Mutating a nanobody against the ribonuclease VapC

The target, ribonuclease VapC from Pseudomonadota: MILVDTSIWIDHLRGSDEHLCGLLTDGKVLMHPHVLGEIALGSLKNRAAVLGAMSDLPQTVVATDDEVLRFIDTHALFGLGIGYTDAHLLAAAMLVPGTRVWTRDRRLNAASLRLALAYGLAH

The starting nanobody, numbered sequentially along its chain: EVQLVESGGGLVQAGGSLRLSCAASGSISSIQVSRWYRQAPGKQRELVASIFITGITFYVDSVKGRFTISRDNAENTLYLQMNSLKPEDTAVYYCWDQIRGRGARGYWGQGTQVTVSS

Computed backbone of the complex, before any changes:
């Protein structure tokens, strides 16, 4: 299963991403509530339909703030220029077998690779 | 529907031990993460320990080395072994489970009282 970064979702909603469409059709996409929340802060065409469809996706494990803070310390994820949502995605992928992170952000992808959690798509 | 029921609470002297149990019943596909929380009188509910489907565990610093979280997947039962109990461990203890396909908010038990006398 694949956790898709907020920026990929935003780009997809602006101009369809064929790879993401394939993953959605194949039922391989997990949703994280923090990603859904970040998308919900945007200006969305067909807002109710978009948020409804994302909410209907399979939901991942959500680490608590205490668990994420421990995860950041344990894996030295501080000072890398990644956000708190990024840390939540990495934590969820670490805590659930067979889950990977798909991102086009270089810093999040580097952290994902270091943890062996990166979705193996060349960009 | 999923129902969680805690048991094993009670009154114990400081330095003693208790084992809490949480039995999950209903339509259960796969428990992704289980947690123990506690709430002392006049305080907010706080995380105590977590166990993930990977077997990874988490403990808050105040209980680390004294408490052990475990799960029997065959019986869908979560445990908390509490050793070297202190009066500050006095609280209502709640179990919480997230079940695959049931949403991220999870299910709460009703709670079991633990009272540690000095």
């Amino acid at each position: 299963m694949i956790l898709v970064d907020t920026s990929i979702w935003i780009d997809h909603l602006r101009g369809s991403d064929e790879h993401l469409c394939g993953l959605l059709t194949d039922g391989k996409v997990l949703m994280h509530p923090h990603v859904l929340g970040e998308i919900a802060l945007g200006s969305l065409k067909n807002r109710a339909a978009v948020l409804g469809a994302m909410s209907d996706l399979p939901q991942t494990v959500v680490a608590t703030d205490d668990e994420v803070l421990r995860f950041i310390d344990t894996h030295a994820l501080f000072g890398l220029g990644i956000g708190y949502t990024d840390a939540h995605l990495l934590a969820a992928a670490m805590l659930v077998p067979g889950t990977r992170v798909w991102t086009r952000d270089r810093r999040l992808n580097a952290a994902s690779l270091r943890l062996a959690l990166a979705y193996g798509l060349a960009h | 529907e999923v129902q969680l029921v805690e048991s094993g609470g009670g009154l114990v002297q400081a330095g003693g031990s208790l084992r809490l149990s949480c039995a999950a019943s209903g339509s259960i596909s796969s428990i992704q993460v289980s947690r123990w929380y506690r709430q002392a009188p006049g305080k907010q509910r706080e995380l105590v320990a977590s166990i993930f489907i990977t077997g990874i565990t988490f403990y808050v610093d105040s209980v680390k080395g004294r408490f052990t979280i475990s799960r029997d997947n065959a019986e869908n039962t979560l445990y908390l072994q509490m050793n070297s109990l202190k009066p500050e461990d006095t609280a209502v203890y709640y179990c919480w489970d997230q079940i695959r396909g049931r949403g991220a908010r999870g299910y709460w038990g009703q709670g079991t009282q633990v009272t540690v006398s000095s």

Every structure and every effect on binding described here is computed rather than measured.

Design 1. Q: The binder's Phe58, in CDR2, lies against the target's Asp66, Glu67 and Arg70. What happens to predicted affinity when F58A is introduced? A: It falls steeply, and the starting design remains the incumbent. The variant cannot be placed reliably on the target. Alanine removes the whole ring, which probably supplies a broad surface for these charged helix residues to rest on.

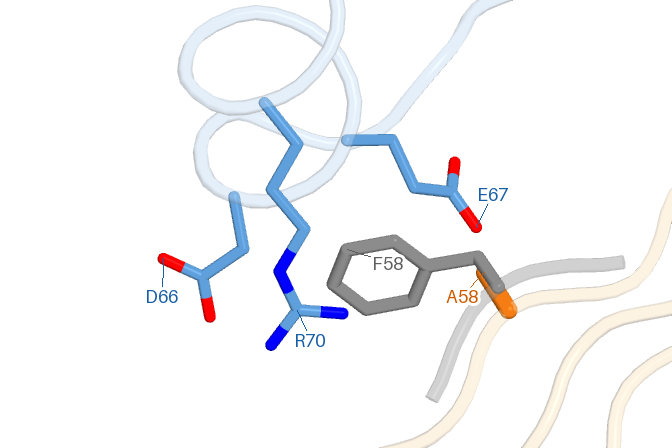
F58A beside the target's Asp66, Glu67 and Arg70, with the old side chain gray, the new one orange and target residues blue. Each close-up shows one of several predicted models, with close polar atoms joined by dashes; only those that persist from model to model count as bonds in the text.

Design 2. Q: The binder's Gln32, in CDR1, touches the target's Val61. How does the Q32L variant stack up against the incumbent on predicted binding? A: Ahead of it, so Q32L is carried forward. Leu32 touches the same valine. The likely advantage is that a hydrocarbon side chain suits this nonpolar neighbour better than a polar amide does.

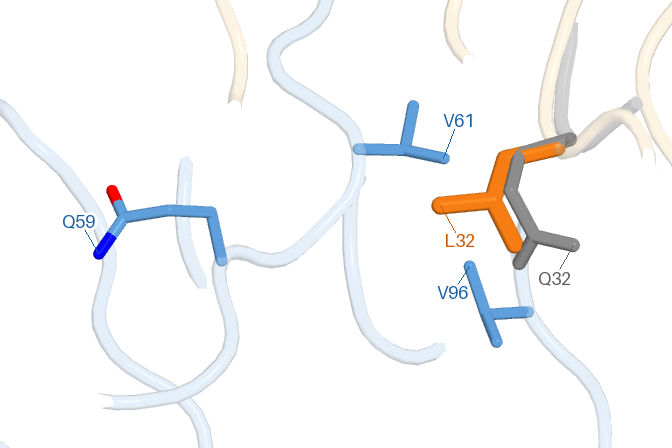
Q32L with the target's Gln59, Val61 and Val96.

Design 3. Q: The binder's Leu32 now rests on the target's Val61. Should L32S go into the affinity-maturation round? A: No; it is predicted to undermine binding badly, and leucine stays. No dependable binding arrangement emerges. Serine is polar and much shorter than either leucine or glutamine, so it probably leaves the valine uncovered.

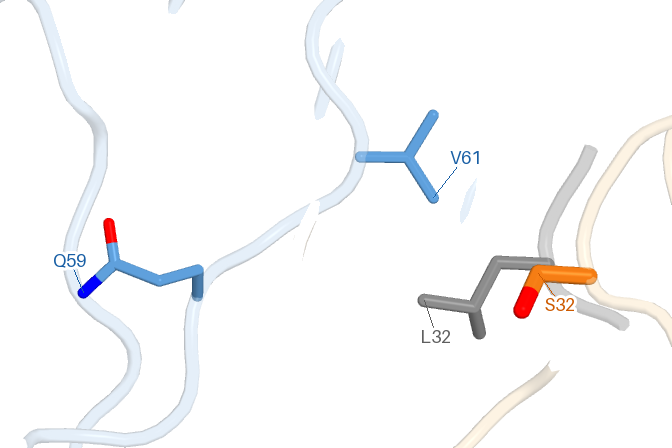
L32S with the target's Gln59 and Val61.

Design 4. Q: The binder's Phe52, in CDR2, contacts the target's Val61, Glu67 and Leu95. Please excuse the basic question, but what does F52I do to predicted affinity? A: It reduces it sharply, so Phe52 is kept. The modelled complex is too uncertain to read contacts from. Isoleucine is hydrophobic too, but its shorter, branched shape may fail to span the space that the flat ring fills.

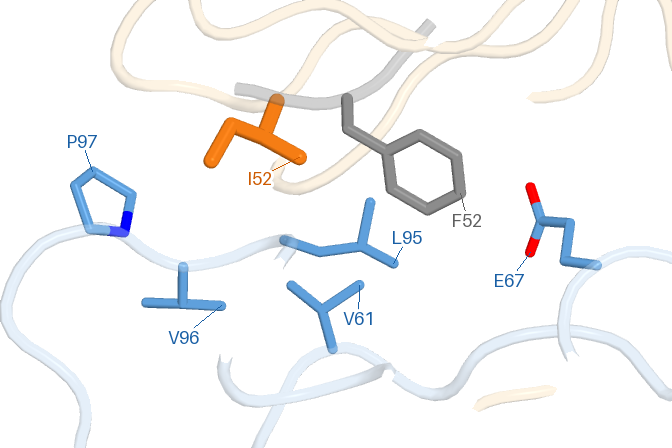
F52I among the target's Val61, Glu67, Leu95, Val96 and Pro97.

Design 5. Q: The binder's Phe58 covers the target's Asp66, Glu67 and Arg70. What happens to computed affinity with F58L? A: It drops a long way, and the incumbent stands. Leu58 still meets Glu67 and Arg70 but loses Asp66, while the binder's Gln98 gains a contact with the target's Val61. Nonpolar character alone seems insufficient at 58, where the breadth of a ring probably matters.

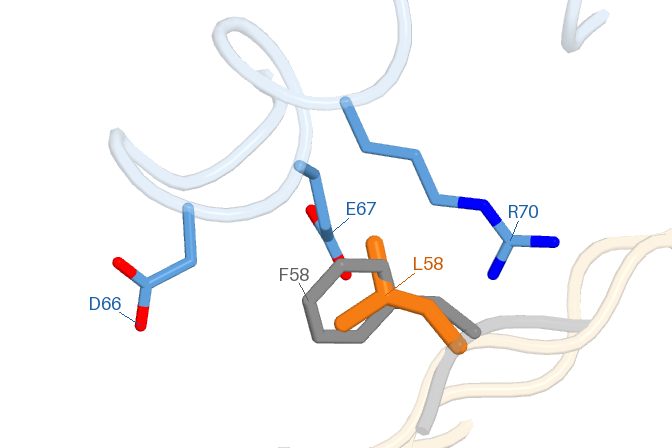
F58L with the target's Asp66, Glu67 and Arg70.

Design 6. Q: The binder's Phe52 bridges the target's Val61, Glu67 and Leu95. How does F52M compare with the incumbent on predicted binding? A: Far behind it, so the mutation is dropped. Met52 retains only Leu95, and the nanobody shifts on the target. The binder's Thr54 and Ile56 lose touch with Leu95, and its Tyr59 loses a backbone hydrogen bond to the target's Arg70. This suggests that the rigid ring helps seat the whole CDR2 loop in a way flexible methionine cannot.

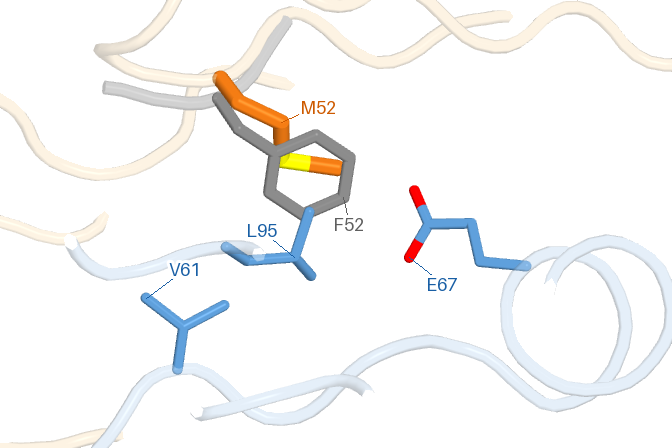
F52M with the target's Val61, Glu67 and Leu95.

Design 7. Q: The binder's Arg35, in CDR1, hydrogen-bonds to the backbone of the target's Val62, leans on Thr64 and forms a salt bridge with Glu67. Does R35S belong in the maturation round? A: No; predicted binding suffers greatly, and Arg35 stays. The model finds no trustworthy placement for the variant. Serine has neither arginine's reach nor its positive charge, so it presumably gives up these interactions together.

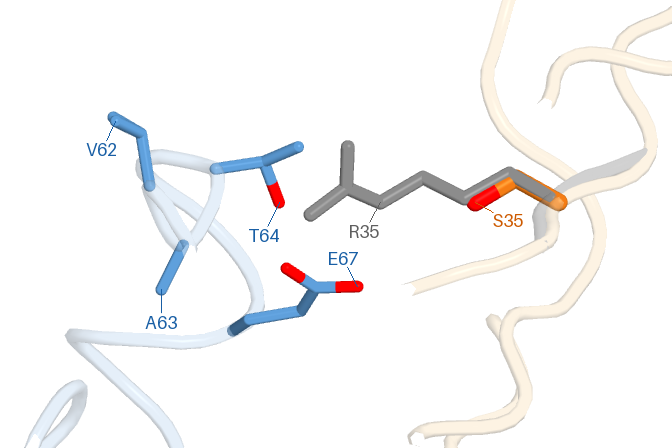
R35S laid onto the incumbent's pose, with the target's Val62, Ala63, Thr64 and Glu67.

Design 8. Q: The binder's Phe52 sits between the target's Val61, Glu67 and Leu95. It may be a simple question, but what does F52W do to predicted affinity? A: It lowers it severely, leaving the incumbent in place. How this variant would dock is unresolved. Tryptophan is aromatic but may be too bulky here. Taken with isoleucine and methionine, it points to a site that closely fits phenylalanine's size and shape.

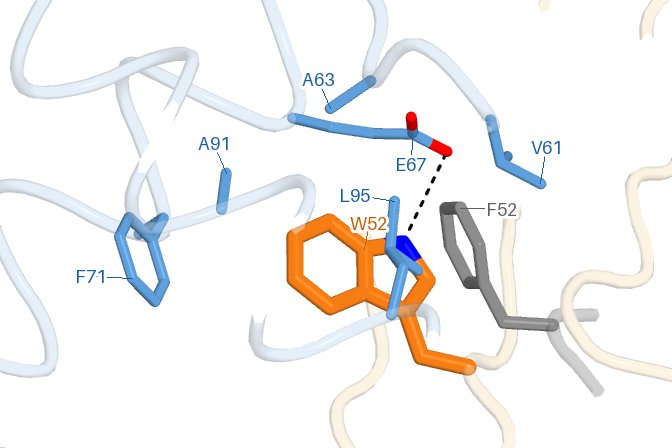
F52W among the target's Val61, Ala63, Glu67, Phe71, Ala91 and Leu95.

Design 9. Q: The binder's Leu32 contacts the target's Val61. What happens to predicted affinity when L32F is introduced? A: It holds about steady, and the incumbent keeps leucine. Phe32 also lies against Val61, and the binder's Gln98 adds a hydrogen bond to the backbone of the target's Val62. There seems to be room for a larger hydrophobic side chain, with no clear reward for it.

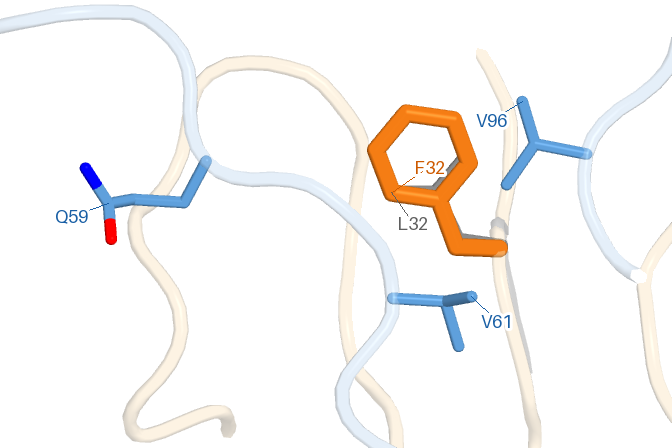
L32F with the target's Gln59, Val61 and Val96.

Design 10. Q: The binder's Ile56, in CDR2, touches the target's Leu95. How does I56V stack up against the incumbent on computed binding? A: Roughly level, so Ile56 remains. Val56 preserves the contact with Leu95. Both side chains are nonpolar and branch next to the backbone, and isoleucine's extra carbon apparently contributes little.

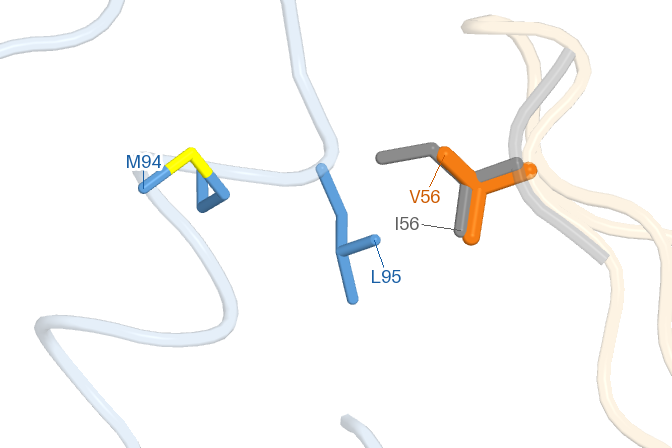
I56V with the target's Met94 and Leu95.

Design 11. Q: The binder's Leu32 sits against the target's Val61. Should L32T go into the maturation round? A: No; it is expected to weaken binding greatly, and it is set aside. Thr32 only grazes the target's Val61 and Val96, although the binder's Ile53 gains contact with the target's Pro97 and its Gln98 with Val61. Like serine, threonine is probably too short and polar. Even glutamine, polar but longer, makes fuller contact with Val61.

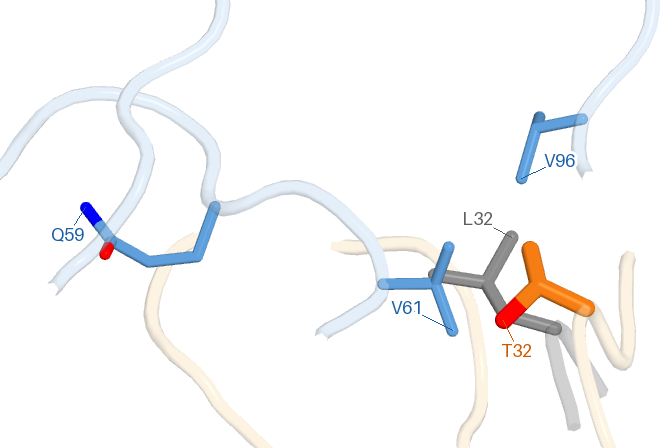
L32T with the target's Gln59, Val61 and Val96.

Design 12. Q: The binder's Thr54, in CDR2, lies along the target's Leu95, Val96 and Pro97. Forgive the basic question, but what does T54N do to predicted affinity? A: It raises it, and the design carrying Q32L and T54N becomes the incumbent. Asn54 keeps Leu95 and Pro97 and hydrogen-bonds to the backbone of the target's Met94, while the binder's Ile53 takes up the Val96 contact. In CDR3, the binder's Arg102 gains a salt bridge with the target's Asp56, and its Gly103 a backbone-to-backbone hydrogen bond with the target's Leu57. The amide plausibly satisfies an exposed carbonyl at the end of a helix, though the CDR3 contacts may also contribute.

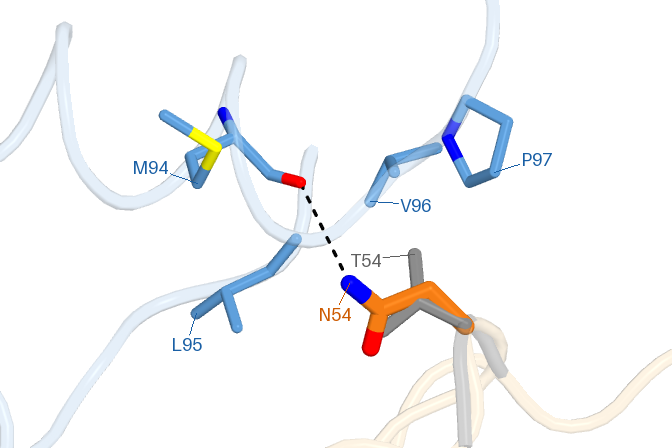
T54N with the target's Met94, Leu95, Val96 and Pro97.

Design 13. Q: The binder's Ile53, in CDR2, now rests on the target's Val96. What happens to modelled affinity with I53L? A: It falls, so Ile53 is retained. Leu53 loses Val96 and merely brushes the target's Leu95. The two side chains are isomers, so the likely cause is shape: moving the branch outward seems to spoil the fit against the valine.

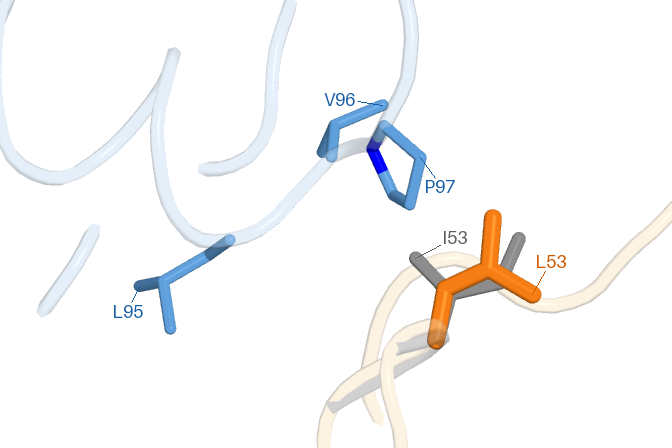
I53L with the target's Leu95, Val96 and Pro97.

Design 14. Q: The binder's Phe58 still lies across the target's Asp66, Glu67 and Arg70. Where does F58Q stand against the incumbent on predicted binding? A: Far behind, and it goes no further. The prediction does not settle on a credible complex. A polar amide might seem a natural partner for charged residues, but like alanine and leucine, glutamine lacks the broad ring this patch appears to favor.

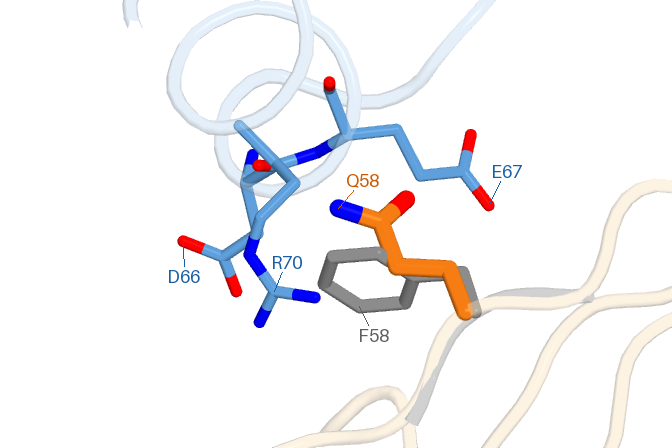
F58Q laid onto the incumbent's pose, with the target's Asp66, Glu67 and Arg70.

Design 15. Q: The binder's Phe58 meets the target's Asp66, Glu67 and Arg70. Should F58W go into the maturation round? A: It is optional; predicted binding is about the same, and the incumbent keeps Phe58. Trp58 maintains the same contacts, and the binder's Gln98 gains a hydrogen bond to the backbone of the target's Val62. An aromatic face seems to be what counts, perhaps because it can lie against arginine's flat, charged end. Unlike position 52, this site accepts the larger ring.

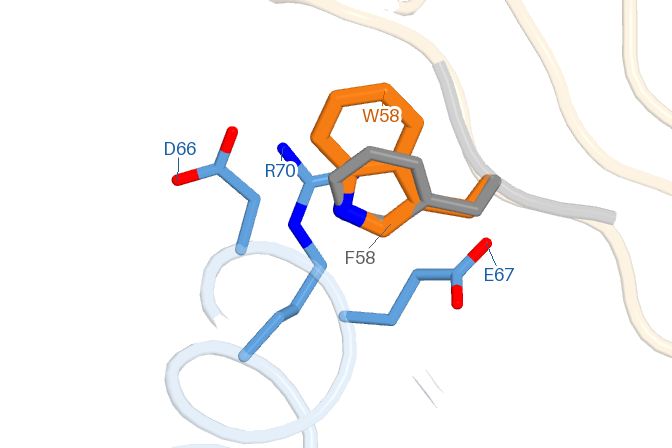
F58W with the target's Asp66, Glu67 and Arg70.

Design 16. Q: The binder's Val33, in CDR1, touches the target's Val61. Please excuse the basic question, but what does V33P do to predicted affinity? A: It reduces it heavily, so Val33 stays. The variant's position on the target is left uncertain. Proline restricts the backbone and removes its amide hydrogen, which may distort the stretch carrying the binder's Leu32 and Arg35.

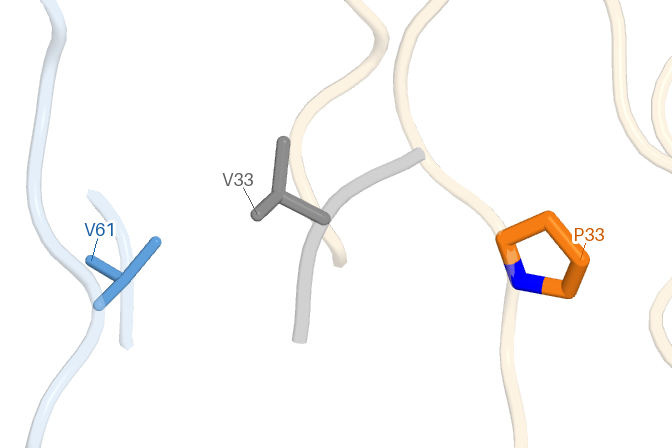
V33P laid onto the incumbent's pose, with the target's Val61.

The best design overall is design 12, which carries Q32L and T54N. It is predicted to bind far better than the starting nanobody, and its interface is modelled with confidence.

Its sequence: EVQLVESGGGLVQAGGSLRLSCAASGSISSILVSRWYRQAPGKQRELVASIFINGITFYVDSVKGRFTISRDNAENTLYLQMNSLKPEDTAVYYCWDQIRGRGARGYWGQGTQVTVSS

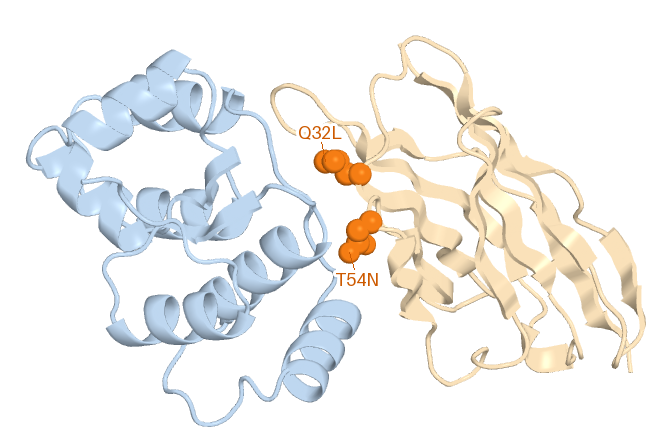
The whole final complex, with the target pale blue, the binder pale orange and the side chains that differ from the start as orange spheres.

Against VapC, the predictions favor an interface built on the binder's Phe52, Phe58 and Arg35, all of which meet the target's Glu67. Position 52 does best with phenylalanine, reaching the target's Val61 and Leu95. Position 58 needs an aromatic ring, phenylalanine or tryptophan, over the target's Asp66, Glu67 and Arg70. Position 35 favors arginine's long, positive side chain.

Around this core, the predictions favor leucine or phenylalanine at binder position 32, although Leu32's contact with the target's Val61 is not evident in the final model. They also favor Val33 against Val61, Ile53 against Val96, isoleucine or valine at 56 against Leu95, and Asn54 to bond with the backbone of Met94.

The binder changes they disfavor are short polar residues at 32, proline at 33, serine at 35, leucine at 53, nonaromatic residues at 58, and isoleucine, methionine or tryptophan at 52.